The target is protein GlcG from Pseudomonadales, or possibly one domain of it.

Target sequence: MHNRPVLDGNDIDQMLNAATREALANGWAVSVALVDEGGHLLAFRRLPGASPSSARIAIDKARSAALTRRPTRFFADMLAAGELGAGSLHGVIPMGGGLPVLHGEHALGGIAASGVKSEFDVLIAAAGLAALSLEQFP

Starting nanobody, numbered sequentially along the chain: QVQLQESGGGLVQPGGSLRLSCAASGDVSSIDIMGWYRQSPGKQRELVATIDSDGYIFHVYSVKGRFTISRENAKNAWYLQMNSLKPEDTGVYYCHALTKRGLRSWGQGTQVTVSS

Predicted structure:
């Protein structure tokens, strides 16, 4: 058995706060969710004005990214290209806005936003991801 | 990794025009969304415009009709044409790239000053 990194409380706070700051600076009313490597909720924030539906969708996007270790956009692109099976994959959300939290070869979790266009949702998630110094896998 | 280099900032009078340029190098094929952000004095950095790999363009309301983001794929370059400049457009403008994996890269920033 080997040790692996996990997100700690400071990591979680930094990511959530950075994503929130990005959304507020641009007037984007969203929900932001952060999950662990198994897709279980670590942190959540619904900003004022975010629709009720954004709450569950943000959590589901974050879980999809964590479990698949892929951006949720990847599956949206599969659908757009006619690969309709992407919509039936267990635990997958084929909508942009979710990003895996990867450190080297390790998956630490997922982060996502929902509530505006998916192009802006992913910018919010990316701002949260940028709060950490993550090792990139070559 | 993506490296970005901006140019084209400067001092201009209200109503004037500037064109900002951003040259990208490194893993350019990984870029999903290119954008311009600006940071006005005393404020946080905010989005101005984006263009994605499919060519979809967005401009924030305050610059719509005055600013135009564009790209020149042959040169791995992106531009922000800024017309009808106002004093409130003053700030440091940053080129920004988001990769398909969600990694951000920033240019060094270029100062735009619109004096009234």
């Amino acid at each position: 058995m080997h040790n692996r990194p996990v997100l700690d409380g400071n990591d979680i706070d930094q990511m959530l706060n950075a994503a929130t700051r990005e959304a507020l600076a641009n007037g984007w009313a969203v929900s932001v969710a952060l999950v662990d490597e198994g897709g279980h909720l670590l942190a959540f924030r619904r900003l004022p004005g975010a629709s009720p539906s954004s709450a569950r969708i943000a959590i589901d996007k974050a879980r999809s990214a964590a479990l698949t270790r892929r951006p949720t956009r990847f599956f949206a692109d599969m659908l757009a290209a006619g690969e309709l099976g992407a919509g039936s994959l267990h635990g997958v959300i084929p909508m942009g806005g979710g990003l895996p939290v990867l450190h080297g070869e390790h998956a630490l979790g997922g982060i996502a936003a929902s509530g505006v266009k998916s192009e802006f949702d992913v910018l919010i998630a990316a701002a949260g991801l940028a709060a950490l110094s993550l090792e990139q896998f070559p | 990794q993506v490296q970005l280099q901006e140019s084209g900032g400067g001092l201009v009078q209200p109503g004037g025009s500037l064109r900002l340029s951003c040259a990208a190098s490194g893993d350019v094929s990984s870029i999903d969304i290119m954008g311009w952000y600006r940071q006005s004095p005393g404020k946080q950095r905010e989005l101005v415009a984006t263009i994605d790999s499919d060519g979809y363009i967005f401009h924030v309301y305050s610059v719509k009709g005055r600013f135009t983001i564009s790209r020149e794929n042959a040169k791995n370059a992106w531009y922000l044409q800024m017309n009808s400049l106002k004093p409130e457009d003053t700030g440091v403008y940053y080129c920004h790239a988001l990769t398909k994996r969600g990694l951000r890269s920033w240019g060094q920033g270029t100062q735009v000053t619109v004096s009234s």

Everything said here about binding is deduced from computed structures, and neither the structures nor the outcomes have been measured.

Round 1 makes two replacements in the binder's CDR3, Gly102 to Met and Leu103 to Trp. The pair is predicted to impair binding severely relative to the starting design, which serves as the reference. Gly102 only grazes the target's Leu99, Ala126 and Leu129, whereas the methionine lies against target Pro71, Leu99 and Phe137. At binder position 103, the tryptophan trades leucine's contact with target Gln136 for one with Phe137. These nonpolar pairings look reasonable, but the binder's Ile33 loses its contact with target Glu119, so the added bulk may shift the nanobody on the surface. Neither replacement is kept.

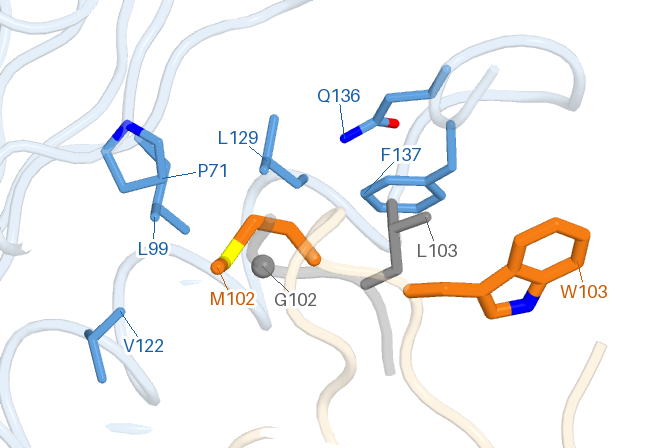
Gly102 to Met and Leu103 to Trp near target Pro71, Leu99, Gln136 and Phe137, with old side chains in gray, new ones in orange and target residues in blue. The close-ups each come from a single predicted structure, whose polar contacts are dashed; only those that persist from model to model count as bonds in the text.

Round 2 changes Leu98 to Tyr and Arg101 to Tyr, both in CDR3. The variant is expected to be a much weaker binder. In the reference, Leu98 rests on Val122 and Leu123 in a target helix, and Arg101 brushes the target's Pro71, Leu99 and Phe137. The variant cannot be placed reliably on the target, so there are no new contacts to read. One possibility is that a tyrosine ring is too large for the space beside the helix.

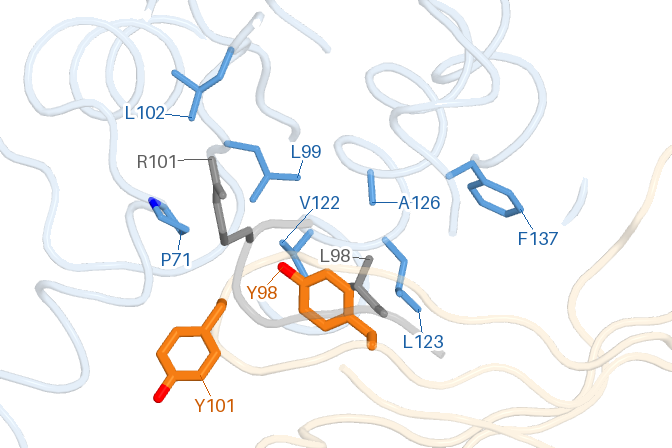
Leu98 to Tyr and Arg101 to Tyr, with target Pro71, Leu99, Val122, Leu123 and Phe137.

In round 3, Arg101 to Ala is combined with Gly102 to Ser, and the calculation strongly disfavors the result. Both original residues touch the nonpolar surface around target Leu99 only lightly, and the variant has no dependable binding geometry. Alanine gives up nearly all of arginine's reach, while serine restricts a backbone that glycine leaves flexible. Either could matter, and the pair is dropped.

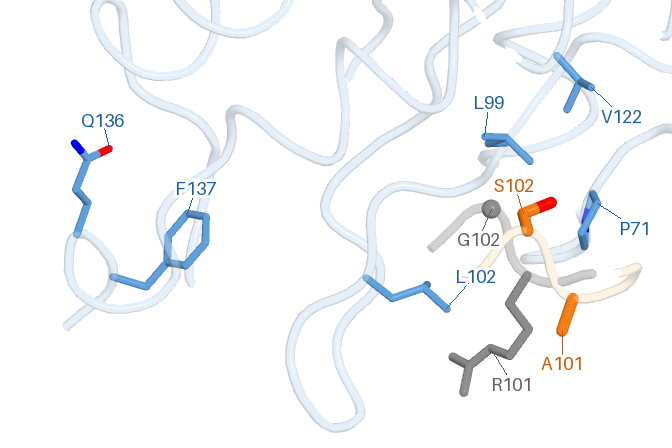
Arg101 to Ala and Gly102 to Ser, with target Pro71, Leu99, Leu102 and Phe137.

Round 4 takes Asp32 to Ser in CDR1 and Leu103 to Ser in CDR3. Predicted affinity decreases sharply. The binder's Asp32 forms a salt bridge with target Arg73, which a neutral serine cannot reproduce, and Leu103 reaches target Gln136 with a side chain longer than serine's. The modelled complex is too uncertain to show which loss counts for more.

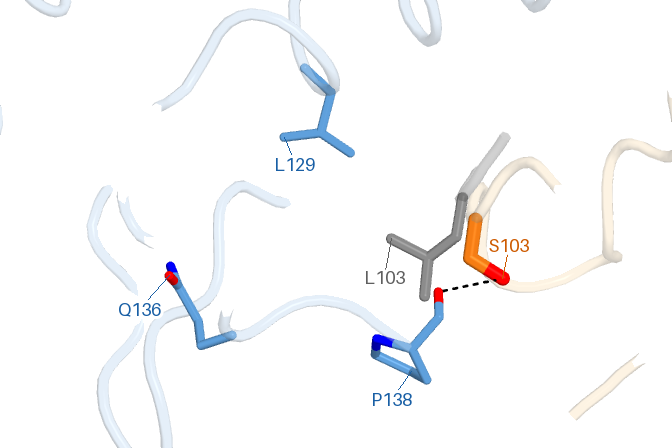
Leu103 to Ser, with target Leu129, Gln136 and Pro138.

The replacements in round 5 are Ile33 to Val in CDR1 and Gly102 to Arg. This design is predicted to bind far more weakly. Valine shortens the side chain that leans on target Glu119, and arginine brings a long, charged group to a spot bordered by the target's Leu99, Ala126 and Leu129. With no trustworthy placement for the variant, poor fit at either site remains a conjecture.

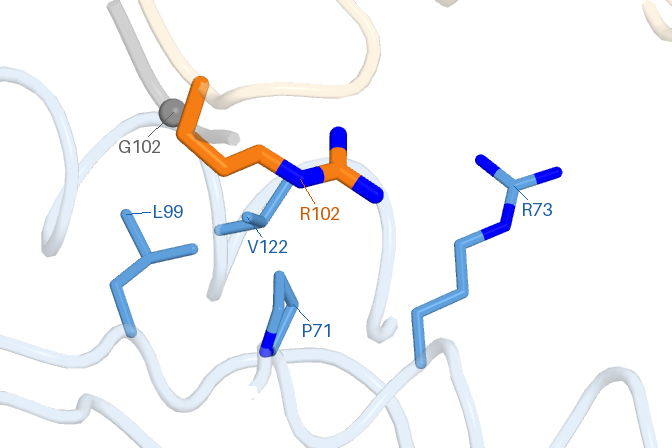
Gly102 to Arg, with target Pro71, Arg73, Leu99 and Val122.

Round 6 pairs Phe58 to Ile in CDR2 with Leu98 to Phe. The calculation disfavors it by a wide margin. In the reference, the binder's Phe58 meets target Phe120, one aromatic ring against another, and isoleucine lacks that flat face. Phenylalanine at binder position 98, like the earlier tyrosine, may crowd target Val122 and Leu123. No clear arrangement of the chains emerges to test either idea.

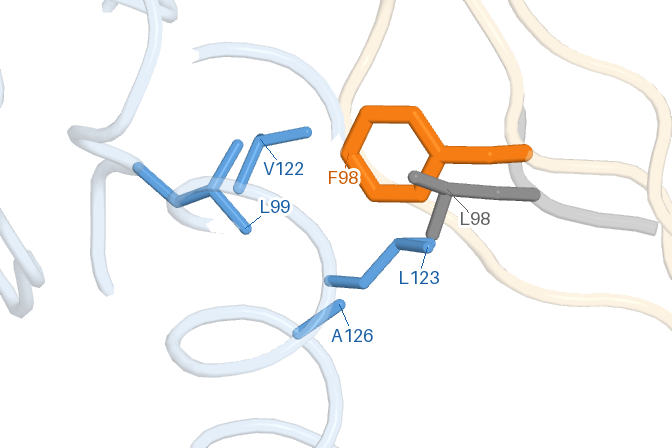
Leu98 to Phe, with target Leu99, Val122, Leu123 and Ala126.

Round 7 tries Arg101 to Phe with Gly102 to Leu, and a much weaker binder is expected. Both new side chains are hydrophobic, in keeping with the target's Pro71, Leu99 and Leu129, which the old residues only skim. Yet the prediction does not settle on a complex. Matching polarity may be of little use if the loop has no room for a side chain at position 102.

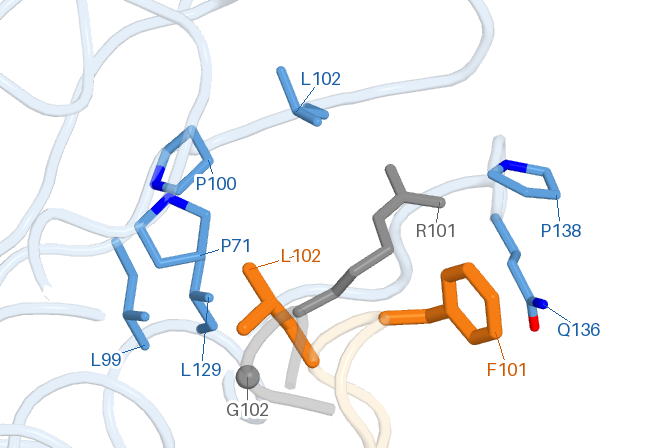
Arg101 to Phe and Gly102 to Leu, with target Pro71, Leu99, Pro100 and Leu129.

For round 8, the binder changes are Ile33 to Arg and Gly102 to Ser. They are predicted to impair binding greatly. Arginine could in principle pair with target Glu119, which Ile33 contacts, but the variant yields no credible docking in which to see such a pair. It loses both a branched nonpolar side chain and the glycine near target Leu99, and the two effects cannot be separated.

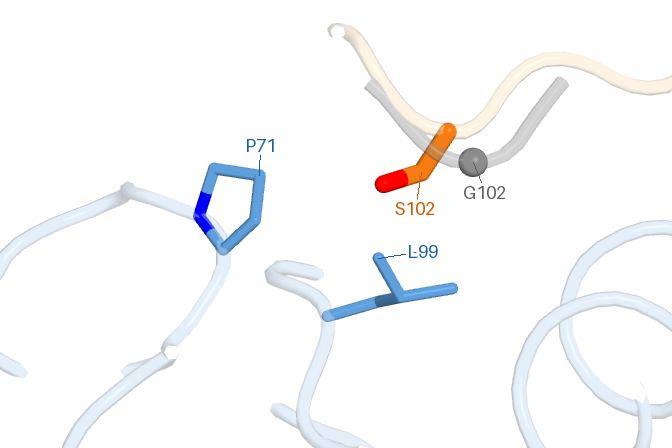
Gly102 to Ser beside target Pro71 and Leu99, with the variant superimposed on the earlier design's pose.

Round 9 introduces Leu98 to Met and Arg104 to Asp in CDR3. Predicted affinity decreases steeply. The binder's Arg104 makes a salt bridge with target Glu22 and lies across target Ala126 and Ala127. Aspartate is shorter and would bring negative charge toward that glutamate, while methionine changes the shape presented to target Val122 and Leu123. Repulsion is a plausible contributor, although the variant's position on the target is unresolved.

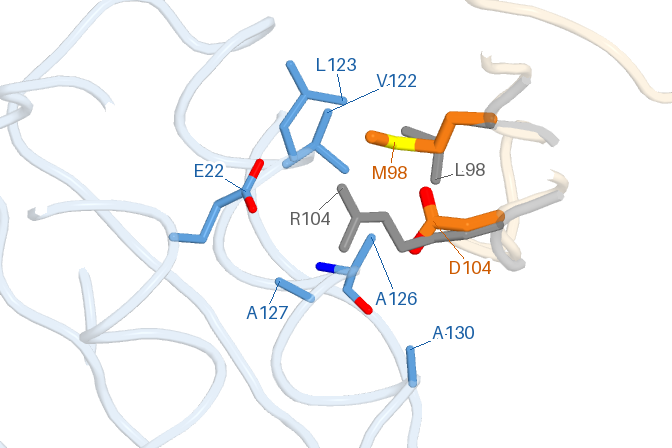
Leu98 to Met and Arg104 to Asp near target Glu22, Val122, Leu123 and Ala126, with the variant overlaid on the earlier design's pose.

In round 10, Asp52 to Phe in CDR2 accompanies Arg101 to Gly. The variant is predicted to bind much more weakly, and the starting design remains the reference. The binder's Asp52 sits close to the like charge of target Glu119. Phenylalanine removes that charge but adds a large ring, and glycine leaves no side chain to meet target Pro71, Leu99 or Phe137. The structure is too poorly defined to tell these effects apart.

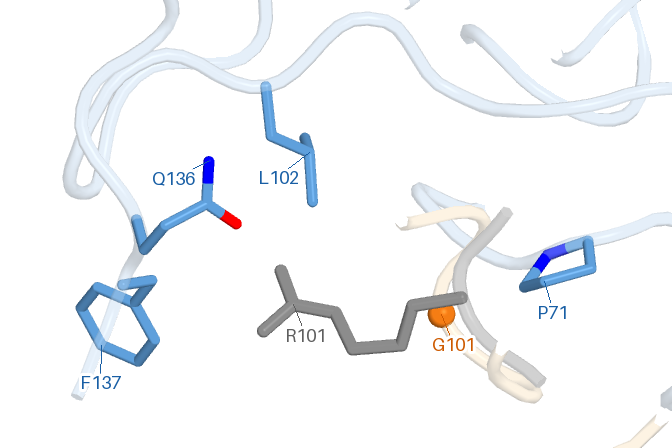
Arg101 to Gly, with target Pro71, Leu102, Gln136 and Phe137.

Round 11 makes Tyr56 to Arg in CDR2 and Leu103 to Arg. Together they are predicted to improve binding. Tyr56 has no consistent contact with the target, while the arginine just reaches target Glu119, where positive charge could offset the nearby binder Asp52. Arg103 keeps the contact that leucine had with target Gln136. The binder's Asp54 also comes near target Asp77, an unfavorable pairing of like charges, so the contacts explain the gain only in part. Both arginines are carried forward in the new reference.

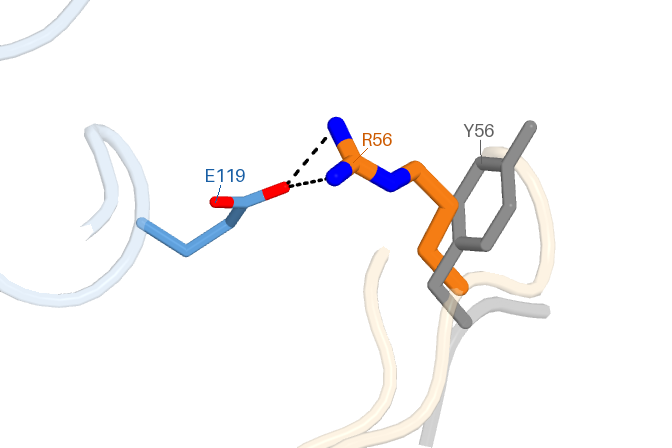
Tyr56 to Arg, with target Glu119.

Round 12 combines Leu98 to Val with Arg101 to Tyr. A stronger binder is expected, and this design becomes the reference. Val98 contacts target Ala126 in place of Val122 and Leu123, which the binder's Ile33 now takes up. Where Arg101 made only glancing contact, the tyrosine settles against the target's Pro71, Pro100 and Leu102, nonpolar surfaces that suit an aromatic ring. The gain comes even though binder Arg103 leaves target Gln136 and binder Arg104 loses its salt bridge with target Glu22. The same tyrosine appeared in round 2 with Tyr98, which suggests that size at position 98 matters, though the arginines added since then also distinguish the two designs.

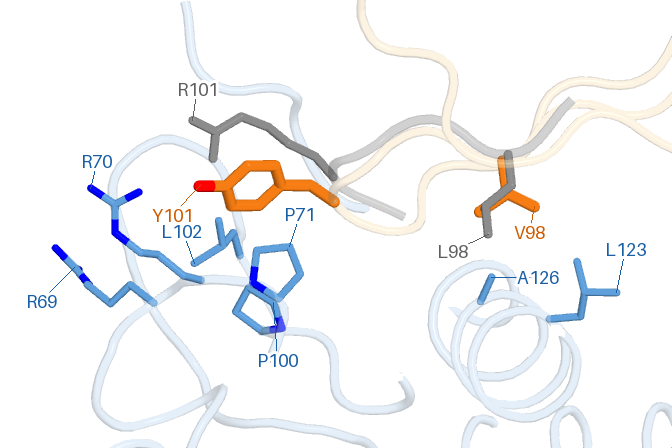
Leu98 to Val and Arg101 to Tyr, with target Pro71, Pro100, Leu102, Leu123 and Ala126.

Round 13 alters CDR1 with Asp32 to Glu and Ile33 to Val. The calculation heavily disfavors the pair. Glu32 preserves the salt bridge with target Arg73 and also lies along its side chain. Val33, however, retains only Leu123 from isoleucine's contacts with target Glu119, Val122 and Leu123. The binder's Val98 picks up target Leu123, apparently without compensating. Thinner coverage of the helix is a likely cause, but the longer acid may also displace the loop. The reference is unchanged.

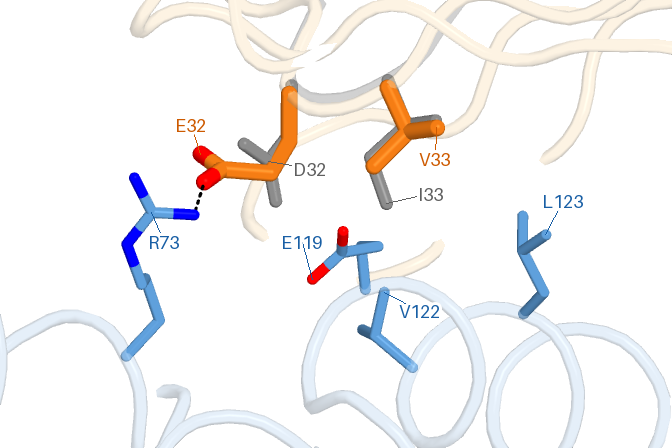
Asp32 to Glu and Ile33 to Val, with target Arg73, Glu119, Val122 and Leu123.

With Gly102 to Ala and Arg104 to Thr in round 14, predicted affinity decreases markedly. The variant has no well-defined place on the target. Short, branched threonine may not cover target Ala126 and Ala127 as arginine does. Alanine adds just a methyl group near target Leu99 and Leu129, but even that could be too much if the loop needs glycine's close approach or backbone freedom.

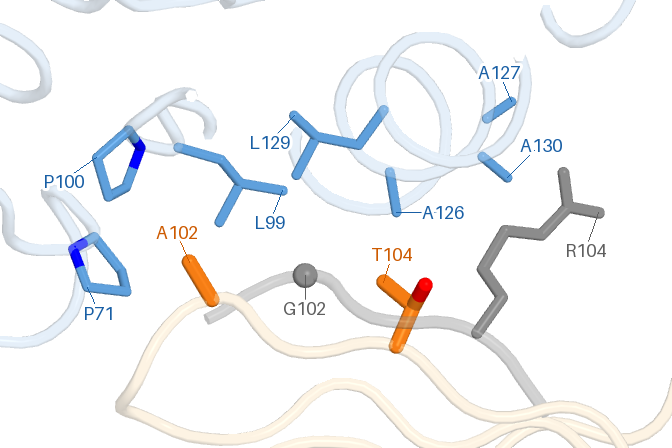
Gly102 to Ala and Arg104 to Thr, with target Leu99, Ala126, Ala127 and Leu129.

Round 15 brings Asp52 to Ser and Arg104 to Gln. This variant is predicted to bind more tightly. Serine stays in light contact with target Glu119 but removes the like charge, without the bulk of the phenylalanine tried earlier. Gln104 keeps target Ala126 and gives up Ala127, and since the bridge to target Glu22 is already gone, losing arginine's charge may cost little. The binder's Tyr101 also gains target Pro138. Relief of repulsion is a reasonable explanation, though neither replacement is tested alone, and both pass into the new reference.

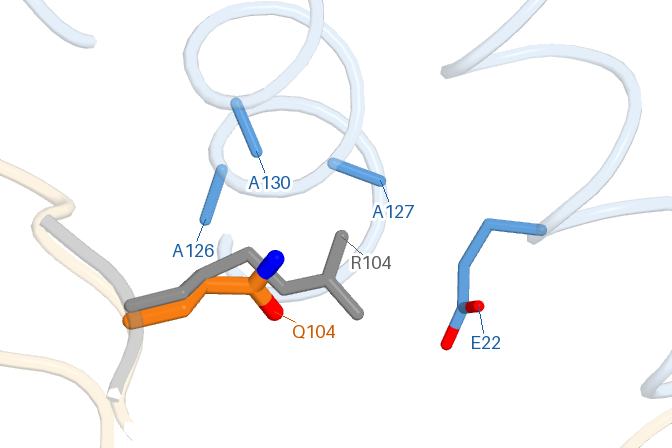
Arg104 to Gln, with target Glu22, Ala126, Ala127 and Ala130.

Round 16 tests Phe58 to Trp with Gly102 to Ser, which are predicted to impair binding substantially. Tryptophan keeps target Phe120 but loses the contact phenylalanine has with target Lys117. Ser102, like the glycine, makes only faint contacts, now shifted toward target Pro71 and Pro100. The binder's Gln104 gains a hydrogen bond to the backbone of target Ala126, but binder Ile33 loses target Leu123, framework Gln44 loses target Ala25, and binder Asp54 loses its salt bridge with target Arg73. Such scattered losses suggest that the whole nanobody is seated differently. The pair is discarded.

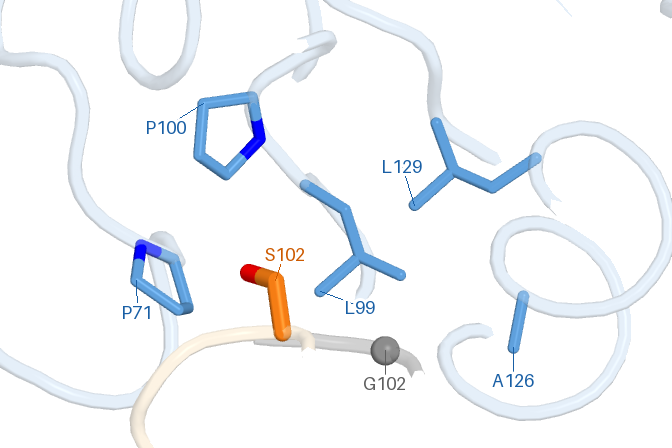
Gly102 to Ser, with target Pro71, Leu99, Pro100, Ala126 and Leu129.

Round 17 changes Ile33 to Pro and Gln104 to Met. The design is expected to be a far weaker binder. Proline holds target Val122 and Leu123 but loses Glu119, and it constrains the CDR1 backbone. Methionine covers target Ala127 as well as Ala126, and binder Arg103 gains hydrogen bonds to the backbone of target Leu102 and Glu135. Against this, binder Tyr101 loses target Arg70 and Pro100, and binder Gln44 loses target Ala25. The new contacts seem not to make up for the disturbed ones, and the reference stands.

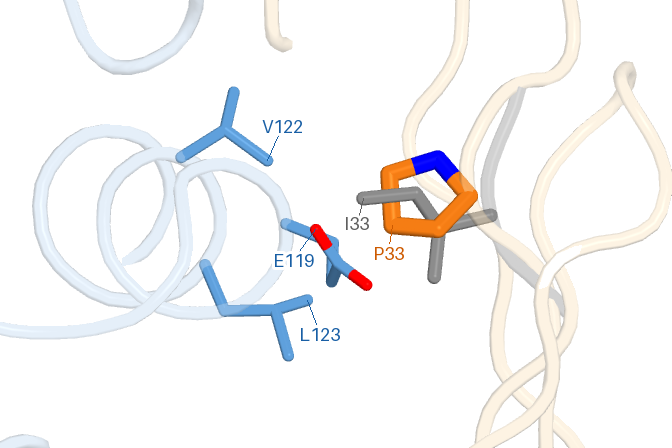
Ile33 to Pro, with target Glu119, Val122 and Leu123.

The best design overall is that of round 15, carrying Asp52 to Ser, Tyr56 to Arg, Leu98 to Val, Arg101 to Tyr, Leu103 to Arg and Arg104 to Gln. It is predicted to bind far more tightly than the starting nanobody, and its interface is modelled with confidence.

Final sequence: QVQLQESGGGLVQPGGSLRLSCAASGDVSSIDIMGWYRQSPGKQRELVATISSDGRIFHVYSVKGRFTISRENAKNAWYLQMNSLKPEDTGVYYCHAVTKYGRQSWGQGTQVTVSS

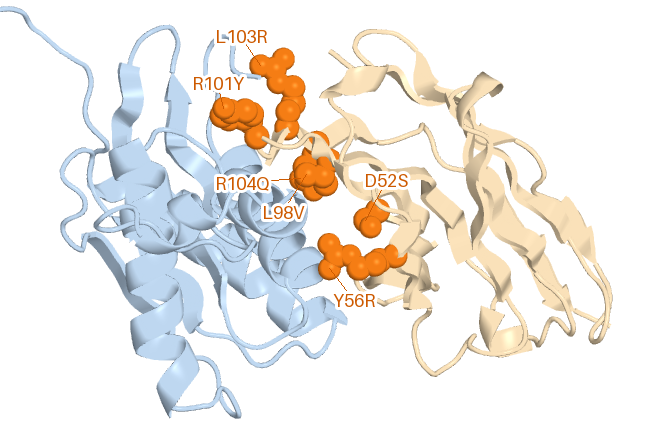
The whole final complex, with the target in pale blue, the binder in pale orange and the side chains that differ from the start as orange spheres.

For this target, the predictions favor close nonpolar contact with the helix bearing Phe120, Val122, Leu123 and Ala126. The binder supplies it through Ile33, Phe58 and Gln104, with a small Val98 alongside. Framework Leu47 meets target Trp28, Phe120 and Leu123 and makes a backbone hydrogen bond with Asn26, while framework Tyr37 hydrogen-bonds to target Glu22 and Gln44 rests on target Ala25. In CDR3, the preferred arrangement is an aromatic Tyr101 among the target's Arg70, Pro71, Pro100, Leu102, Phe137 and Pro138, followed by Gly102 and a long Arg103 that contacts target Phe137 and hydrogen-bonds to its backbone.

The favored charges are acidic binder residues at 32 and 54 facing target Arg73, and a small neutral Ser52 and basic Arg56 facing target Glu119. In the final model Arg56 forms a salt bridge with that glutamate, although it also lies near target Arg73.

The calculations argue against replacing the binder's Gly102, Ile33, Asp32 or Phe58, enlarging position 98, or placing an acid at 52 or 104. Because every replacement comes paired with another, these preferences are inferences, best supported for Gly102 and Ile33, where varied substitutions all accompany large predicted losses.